# Mutating a minibinder against a DUF559 domain-containing protein

The target is a DUF559 domain-containing protein from unclassified Frondihabitans.

Target sequence: MHAVKHLPFEEAVAVLDWACHTRRLDEVDLHRLCARLPKPLRRIAEWVDRDCESVLESIVRTRLRLLGYEVVSQVPVDTVRSIDLVVDGVLGLELDGRAYHESSFESDREKDLAIVLEGRSAMRVSYGMVRRDWPRVEQGIAAAVAMHRGHRRASGMPERHRRLQTP

Starting binder: SASEDARKLIELARKAARGEISYEELRRYAREVRRRGGGGLDYDAVAALELLVRRAKEFPPEIVEQLLEWLAEDLQ

A model of the two together, with the target as the first chain:
């Protein structure tokens, strides 16, 4: 019997992402593990991403994919840095799931600049923001992606639909 | 202190996964551990532990046990 309140799919994905990342499970290992899951979760392996480096990244990535965004994790932005998530190719989304760290202030600014220099918008979202007000985070992401599409339209570039979704 | 927090988290998680205590009891302890904020504890693993216990009924018990063993190794 499933719980009445619809346990979130993205939390199950996050547990498996964590396991794959920390245990370095390959595709065969993941398939074996997922073959033991009940039928409603059979497709969960298609959502797992061993490159997600935190539970927060896993949750946000999965939520955005369920909303129809194309999301790629750990995208290189220069020789030494990677963007946590790139959304629809146009937004570099940085997720901070750890306690405040003063020494990271300058590094974060340098990374944001590198993201923008590659032609993407940059947005930084904290653990607290996701936990307390996901709808506001979602609105910000949608606005950033739409703003980029609006710029493309004004420049004569064709607009692309975001209706494609792969559950 | 970090090793004591890890031991208690794992103990509570195993009990909660077996239904001996509520998920809320684990969540409350994990929240207290995060409030103290000490070093030496992998807080991402703590988050994964909480999610696993919260979703334990969605997984076959043998998978829950395997994931708990891996989490215990990572927290220690």
């Amino acid at each position: 019997m499933h719980a009445v309140k619809h346990l979130p799919f993205e939390e199950a994905v996050a547990v498996l992402d964590w396991a794959c990342h920390t245990r370095r499970l390959d595709e065969v290992d993941l398939h074996r593990l997922c073959a033991r899951l009940p039928k409603p979760l059979r497709r969960i392996a298609e959502w797992v991403d061993r490159d997600c480096e935190s539970v927060l990244e896993s949750i946000v990535r999965t939520r955005l994919r369920l909303l129809g965004y194309e999301v790629v994790s750990q995208v290189p932005v220069d020789t030494v840095r990677s963007i946590d998530l790139v959304v629809d190719g146009v937004l570099g989304l940085e997720l901070d799931g750890r306690a405040y760290h003063e020494s990271s202030f300058e590094s974060d600014r340098e990374k944001d600049l590198a993201i923008v220099l590659e032609g993407r918008s940059a947005m930084r979202v904290s653990y607290g923001m996701v936990r307390r007000d996901w709808p506001r985070v979602e609105q910000g992401i949608a606005a950033a992606v739409a703003m980029h599409r609006g710029h493309r339209r004004a420049s004569g570039m064709p607009e692309r639909h975001r209706r494609l979704q792969t559950p | 202190s970090a090793s004591e927090d890890a031991r208690k988290l794992i103990e509570l998680a195993r009990k909660a996964a077996r239904g001996e205590i509520s998920y809320e009891e684990l969540r409350r302890y994990a929240r207290e551990v995060r409030r103290r904020g000490g070093g030496g504890l992998d807080y991402d693993a703590v988050a994964a532990l909480e999610l696993l216990v919260r979703r334990a009924k969605e997984f076959p018990p043998e998978i829950v046990e395997q994931l708990l063993e891996w989490l215990a190794e990572d927290l220690q």

All structures and binding outcomes here are computed predictions, not experimental measurements.

## Round 1: R55Y

Problem: What happens when an arginine in the binder's helix 3 becomes tyrosine?

Solution: The variant is predicted to bind much more weakly than the starting design, which remains the running best. R55 lies against target L7, P8 and E11, forming a salt bridge with E11. Tyrosine still meets P8 and hydrogen-bonds to E11, but gives up L7 and the charge pairing. A neutral hydroxyl is probably a poor substitute beside this carboxylate.

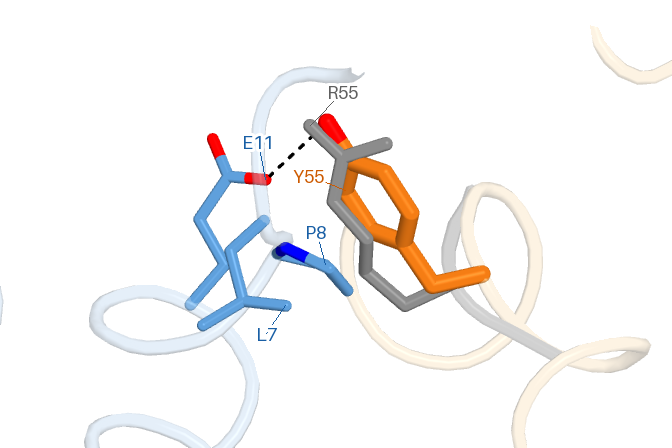
R55Y near target L7, P8 and E11, with the old side chain gray, the new one orange and target residues blue. These views use one predicted model apiece and draw its polar contacts as dashes; some don't hold up in repeat predictions, and the text doesn't count them.

## Round 2: L51K

Problem: How does lysine fare in place of a helix 3 leucine?

Solution: Predicted binding is far weaker, and the mutation is dropped. L51 rests against target E11, so a positive charge might seem suitable, yet the variant has no reliable placement. Hydrophobic target V15 and V55 are also nearby, and burying a charge among them may be costly.

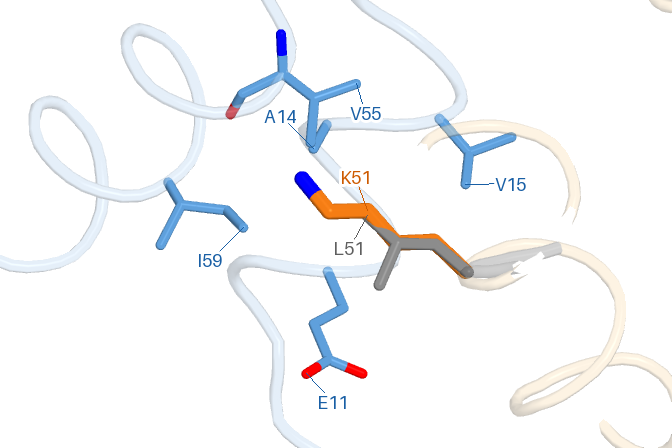
L51K overlaid on the earlier pose, with target E11, A14, V15, V55 and I59.

## Round 3: D44Y+R55K+W70F

Problem: What do these mutations in helices 3 and 4 do together?

Solution: They are predicted to weaken binding greatly and are discarded. In the running best, D44 hydrogen-bonds to the backbone of target V55, R55 pairs with target E11, and W70 covers target W18, A19, R23 and L25. The variant's position is too uncertain to show which change matters.

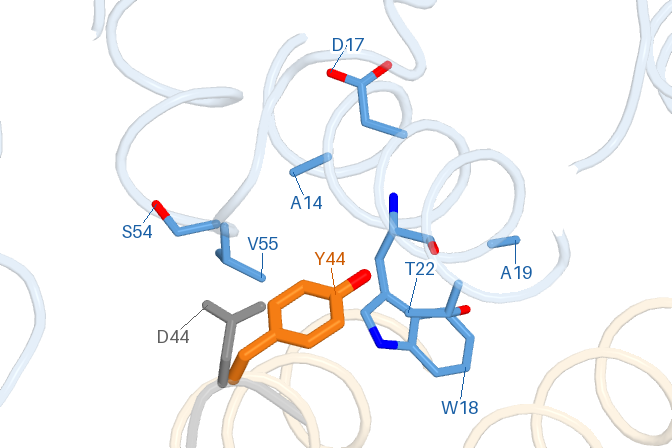
D44Y overlaid on the earlier pose, with target residues including W18, S54 and V55.

## Round 4: R54Y

Problem: What follows from putting tyrosine at the binder's position 54 in helix 3?

Solution: Much weaker binding is predicted, so arginine stays. R54 forms a salt bridge with target E11 while sitting near the like charge of target K5. Tyrosine removes both the attraction and the repulsion, and no dependable pose emerges. The attraction seems to matter more.

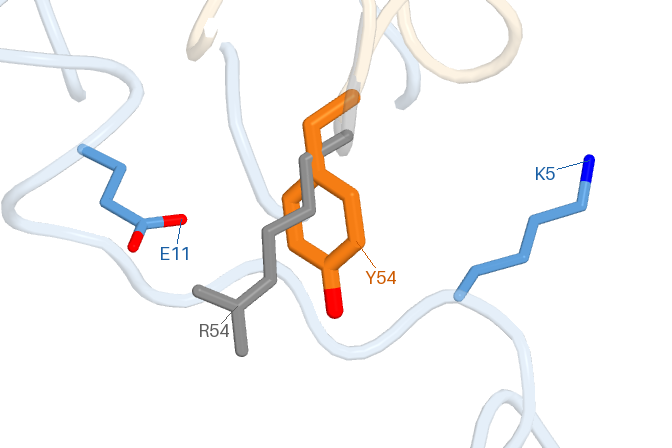
R54Y with target K5 and E11.

## Round 5: E58L+E62Q+D74L

Problem: How does the binder respond to neutralizing these acids in helices 3 and 4?

Solution: It is predicted to bind more weakly, and the running best stands. L58 trades the glutamate's contact with target L7 for P8 and L41. E62 only grazes target R36, and Q62 has no steady partner. L74 keeps target W18 but cannot keep the salt bridge to R23. Binder W70 also loses target W18 and A19. These losses may outweigh the new hydrophobic contacts.

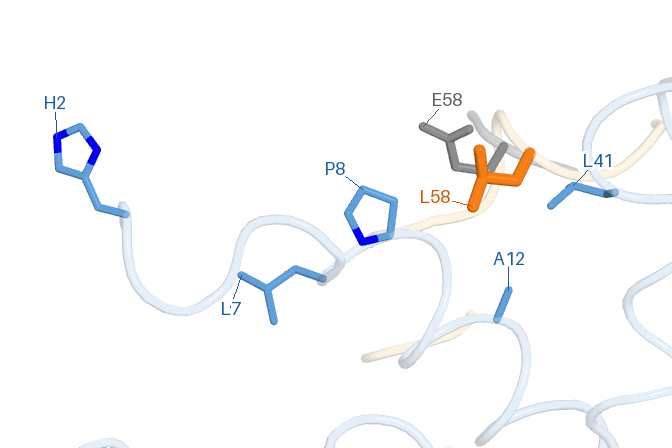
E58L with target H2, L7, P8, A12 and L41.

## Round 6: F59M+I63F+L71W

Problem: What comes of exchanging hydrophobic residues in helix 4 and the loop before it?

Solution: The combination is set aside, being predicted to bind far more weakly. F59 normally meets target A12 and L37, I63 meets target L33, R36 and L37, and L71 meets target W18. The larger rings at 63 and 71 could cause crowding, but without a trustworthy pose that is conjecture.

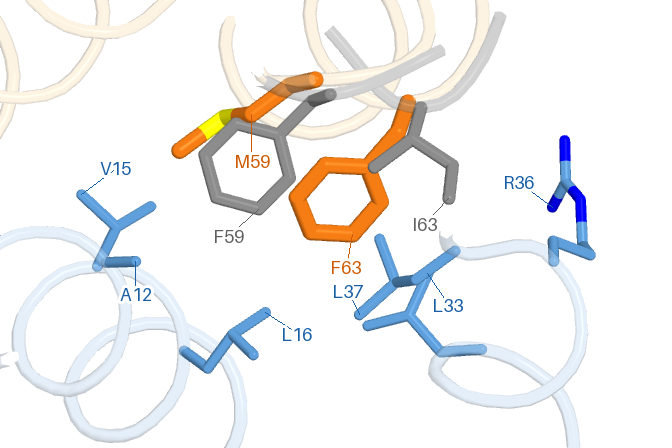
I63F and F59M overlaid on the earlier pose, with target A12, V15, L16, L33, R36 and L37.

## Round 7: E73L

Problem: What if a glutamate in helix 4 becomes leucine?

Solution: The binder is predicted to hold the target much more weakly, so E73 is retained. Its salt bridge with target R23 gives way to a glancing contact with target R24, and binder W70 slips off target W18 and A19. An acid facing these arginines may help seat this part of the helix.

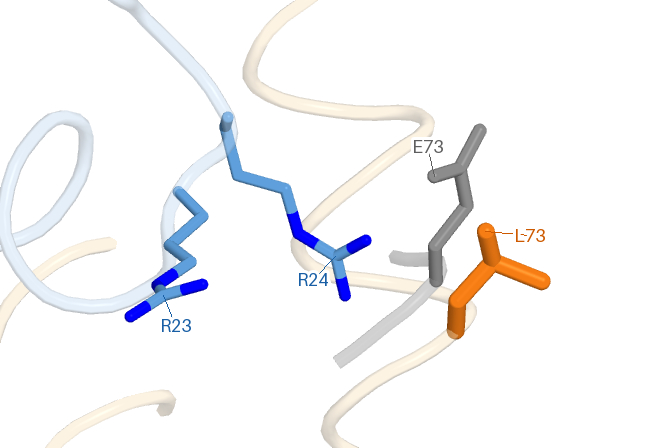
E73L with target R23 and R24.

## Round 8: L51I+E58R+L71M

Problem: How do two hydrophobic swaps fare alongside a charge reversal at the end of helix 3?

Solution: Predicted binding weakens sharply, and none is kept. I51 still touches target E11 and adds V15, R58 still touches target L7, and M71 still touches target W18. The contacts do not explain the decline.

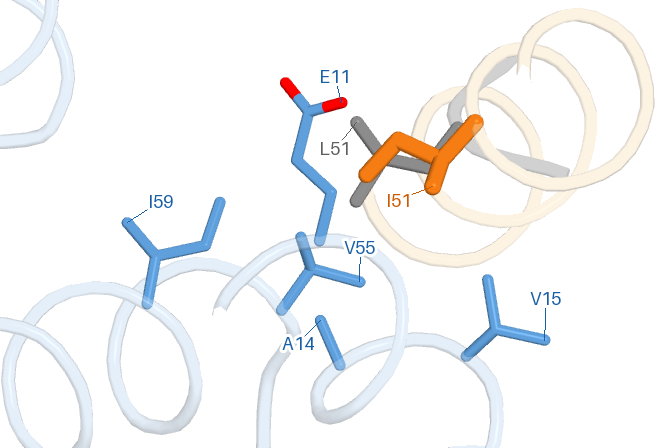
L51I with target E11, A14, V15, V55 and I59.

## Round 9: A47Y+W70E+L71A

Problem: What results from adding bulk to helix 3 while removing it from helix 4?

Solution: This variant is predicted to bind much more weakly and is dropped. The pose shifts, with Y47 reaching beyond target V55 to I59, Y127 and R131. E70 forms a salt bridge with target R24 but abandons the tryptophan's broad coverage, while A71 stays against target W18. The new contacts apparently do not make up for the disturbed fit.

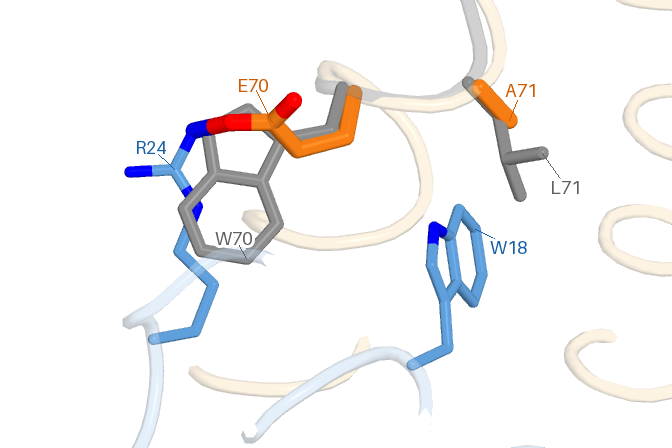
W70E and L71A with target W18 and R24, the old binder overlaid on the new pose.

## Round 10: L71G

Problem: What does removing this helix 4 side chain do?

Solution: Predicted binding is about unchanged, and the running best keeps leucine. Glycine hardly reaches target W18. Binder W70 and D74 also stop resting on that ring, though D74 gains a hydrogen bond to it. Either leucine contributes little or the new bond compensates.

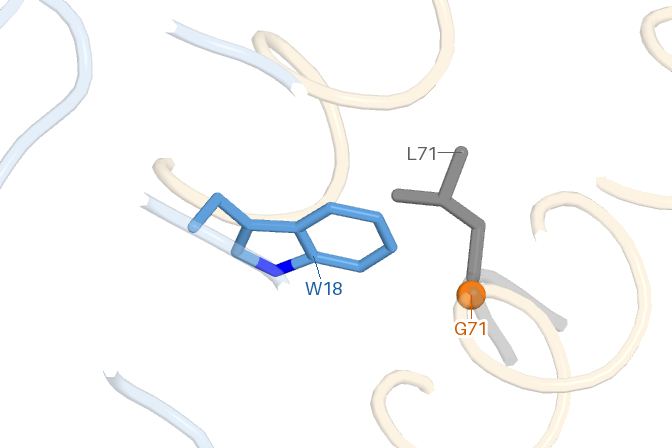
L71G with target W18.

## Round 11: A48W

Problem: What happens when a helix 3 alanine grows into tryptophan?

Solution: Far weaker binding is predicted, so alanine remains. A48 sits against target W18, and tryptophan spreads further to target A14, S54 and V55. Binder D44, however, loses S54 and V55, including its backbone hydrogen bond. The large ring probably intrudes where the helix needs to lie close.

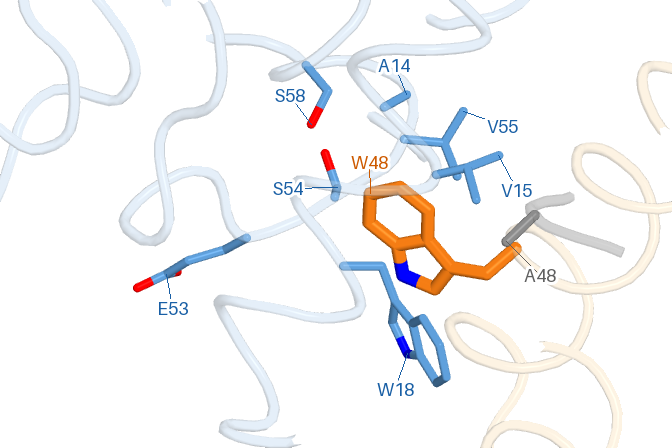
A48W with target residues including A14, W18, S54 and V55.

## Round 12: L71F

Problem: How does phenylalanine compare with leucine at this helix 4 position?

Solution: The variant is predicted to bind more tightly and becomes the running best. Leucine meets only target W18, whereas phenylalanine also reaches V15 and A19. Its flat ring plausibly covers this hydrophobic patch better. Binder R34 now touches target R98 despite their like charges. Binder D44 moves from target S54 and V55 to W18, so losing its backbone hydrogen bond cannot alone explain the previous round.

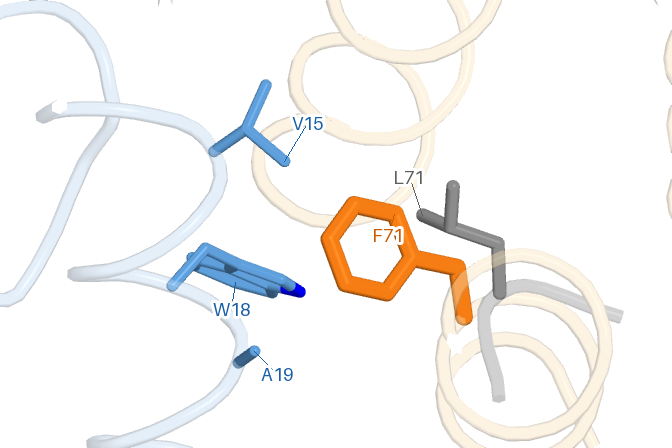
L71F with target V15, W18 and A19.

## Round 13: I63V+W70M+D74H

Problem: With F71 in place, what do these further helix 4 mutations do?

Solution: Tighter binding is predicted, and all three join the running best. V63 keeps target L33 and R36 and adds L37. W70 by now rests only on target L25, while flexible M70 also reaches W18 and R24. H74 lies against target W18 and T22, replacing the aspartate's hydrogen bonds to them. Binder Q66 gains a hydrogen bond to target R36, and binder D44 regains its bond to target V55. The helix may sit more snugly, though no single mutation can be credited.

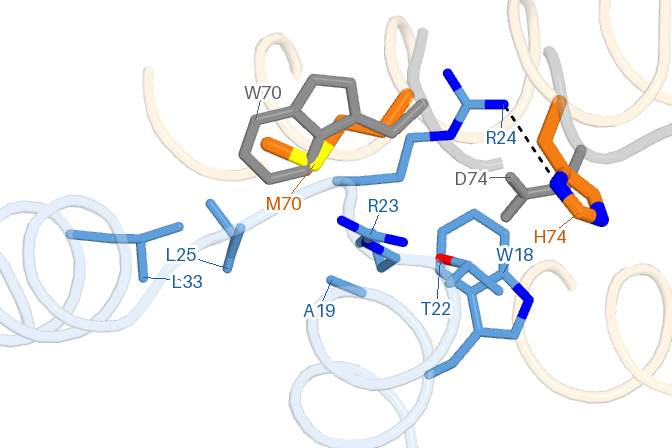
W70M and D74H with target residues including W18, T22, R24 and L25.

## Round 14: A45E+L51M+V63A

Problem: What is the effect of changing two helix 3 residues while trimming position 63?

Solution: The result is predicted to bind much more weakly and is not carried forward. E45 only brushes target W18, which alanine sits against. M51 extends from target E11 to V55 and I59, but A63 keeps only target L33, losing R36 and L37. A charge beside the ring and a gap at 63 are both possible causes.

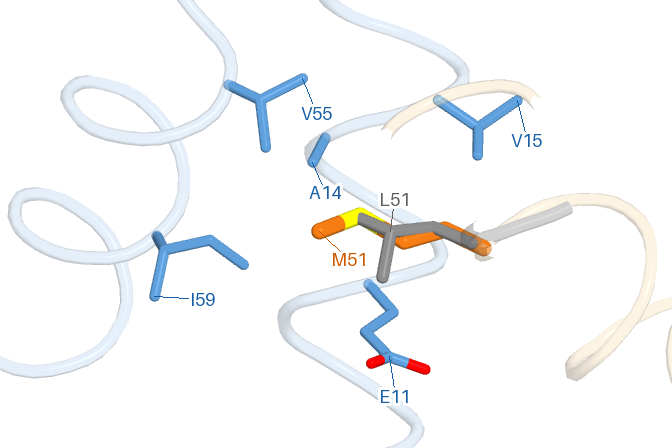
L51M with target E11, A14, V15, V55 and I59.

## Round 15: M70P

Problem: What does proline do at this position in helix 4?

Solution: It is predicted to make binding far weaker, so methionine stays. P70 keeps target R24 and L25 but loses W18, and binder D44 and F59 lose contacts too. Proline lacks a backbone NH for helical hydrogen bonding, so it may distort the helix as well as shorten the side chain's reach.

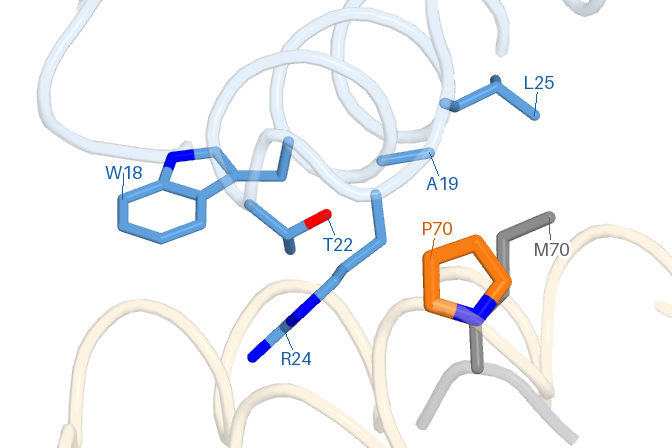
M70P with target W18, A19, T22, R24 and L25.

## Round 16: A2P+R34L+F71Y

Problem: How do these mutations across helices 1, 2 and 4 fare?

Solution: Together they are predicted to bind much more weakly, leaving the running best intact. Position 2 has no steady target contact either way, and L34 largely withdraws from target R98. Y71 keeps target W18, touches A19 and hydrogen-bonds to the V15 backbone, but binder D44 and Q66 lose their hydrogen bonds. The hydroxyl may nudge the binder aside, although its effect is not isolated.

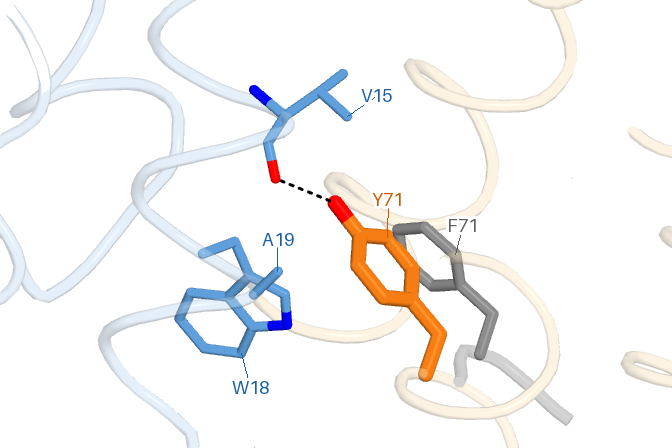
F71Y with target V15, W18 and A19.

## Round 17: R34K+L67W+E73D

Problem: What happens when two charge-preserving swaps accompany a tryptophan in helix 4?

Solution: Predicted binding falls steeply, and the set is discarded. In the running best, R34 touches target R98, L67 rests on target L33, and E73 pairs with target R24. The variant finds no convincing pose. Tryptophan may be too large, or aspartate too short, but neither is tested alone.

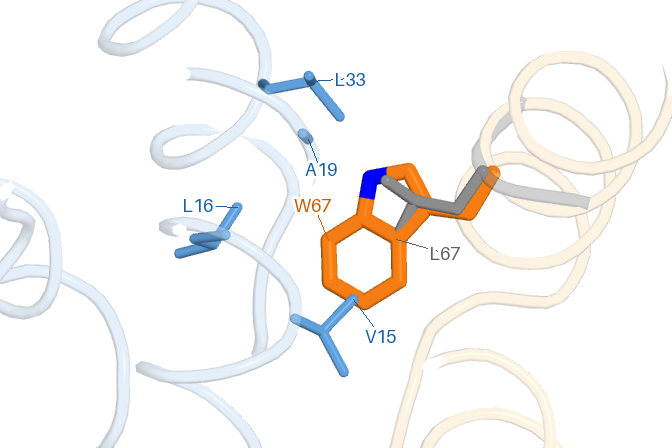
L67W with target V15, L16, A19 and L33.

## Round 18: A45M+R54N+E58M

Problem: What do two methionines and an asparagine do in helix 3?

Solution: The variant is predicted to bind more weakly, and the running best holds. M45 adds target T22 to W18, and M58 replaces faint contacts with firmer ones to target P8, A12 and L41. However, N54 loses the salt bridge with target E11, and binder M70 and H74 leave target W18. Round 4 suggests that the lost bridge contributes.

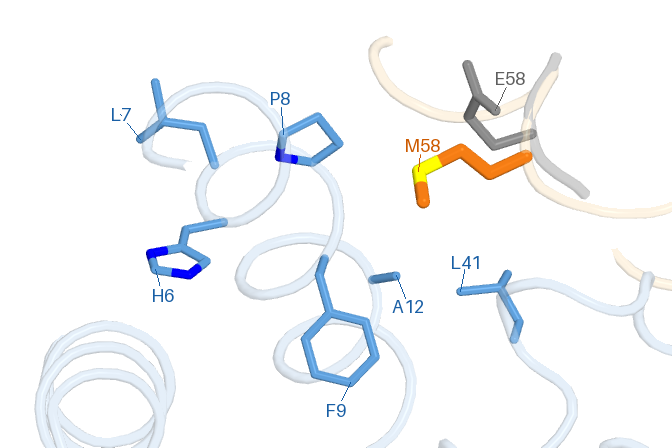
E58M with target H6, L7, P8, F9, A12 and L41.

## The overall best design

The best design carries I63V+W70M+L71F+D74H. It is predicted to bind much more tightly than the start, with a confidently modelled interface.

Final binder: SASEDARKLIELARKAARGEISYEELRRYAREVRRRGGGGLDYDAVAALELLVRRAKEFPPEVVEQLLEMFAEHLQ

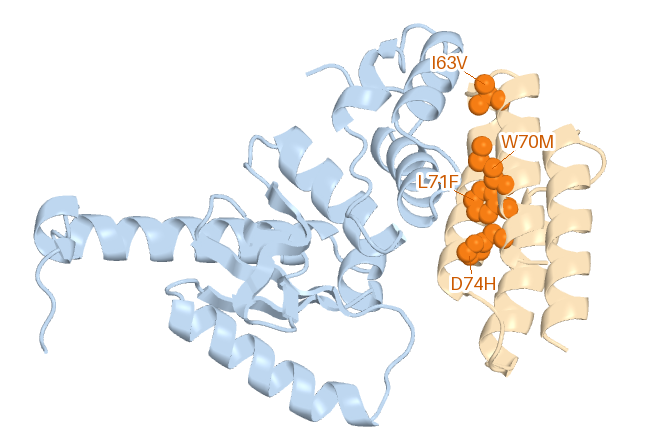
The final complex, with the target pale blue, the binder pale orange and side chains that differ from the start as orange spheres.

## What this target wants from a binder

The predictions favor close, largely nonpolar coverage of target W18: small alanines at binder positions 45 and 48, phenylalanine at 71, and M70 and H74, which are supported only in combination with V63. Binder L52 covers target V15, while F59, P60, V63 and L67 line the patch around target L33 and L37.

They also favor charged partners around these patches, with binder R54 and R55 facing target E11 and binder E73 facing target R23 or R24. Hydrogen bonds from binder D44 to the target V55 backbone and from binder Q66 to target R36 complete the modelled interface.

The predictions disfavor neutralizing those salt bridges, or placing lysine at binder position 51, tryptophan at 48 or proline at 70. Extra contacts are no guarantee of tighter predicted binding, especially when they displace existing ones.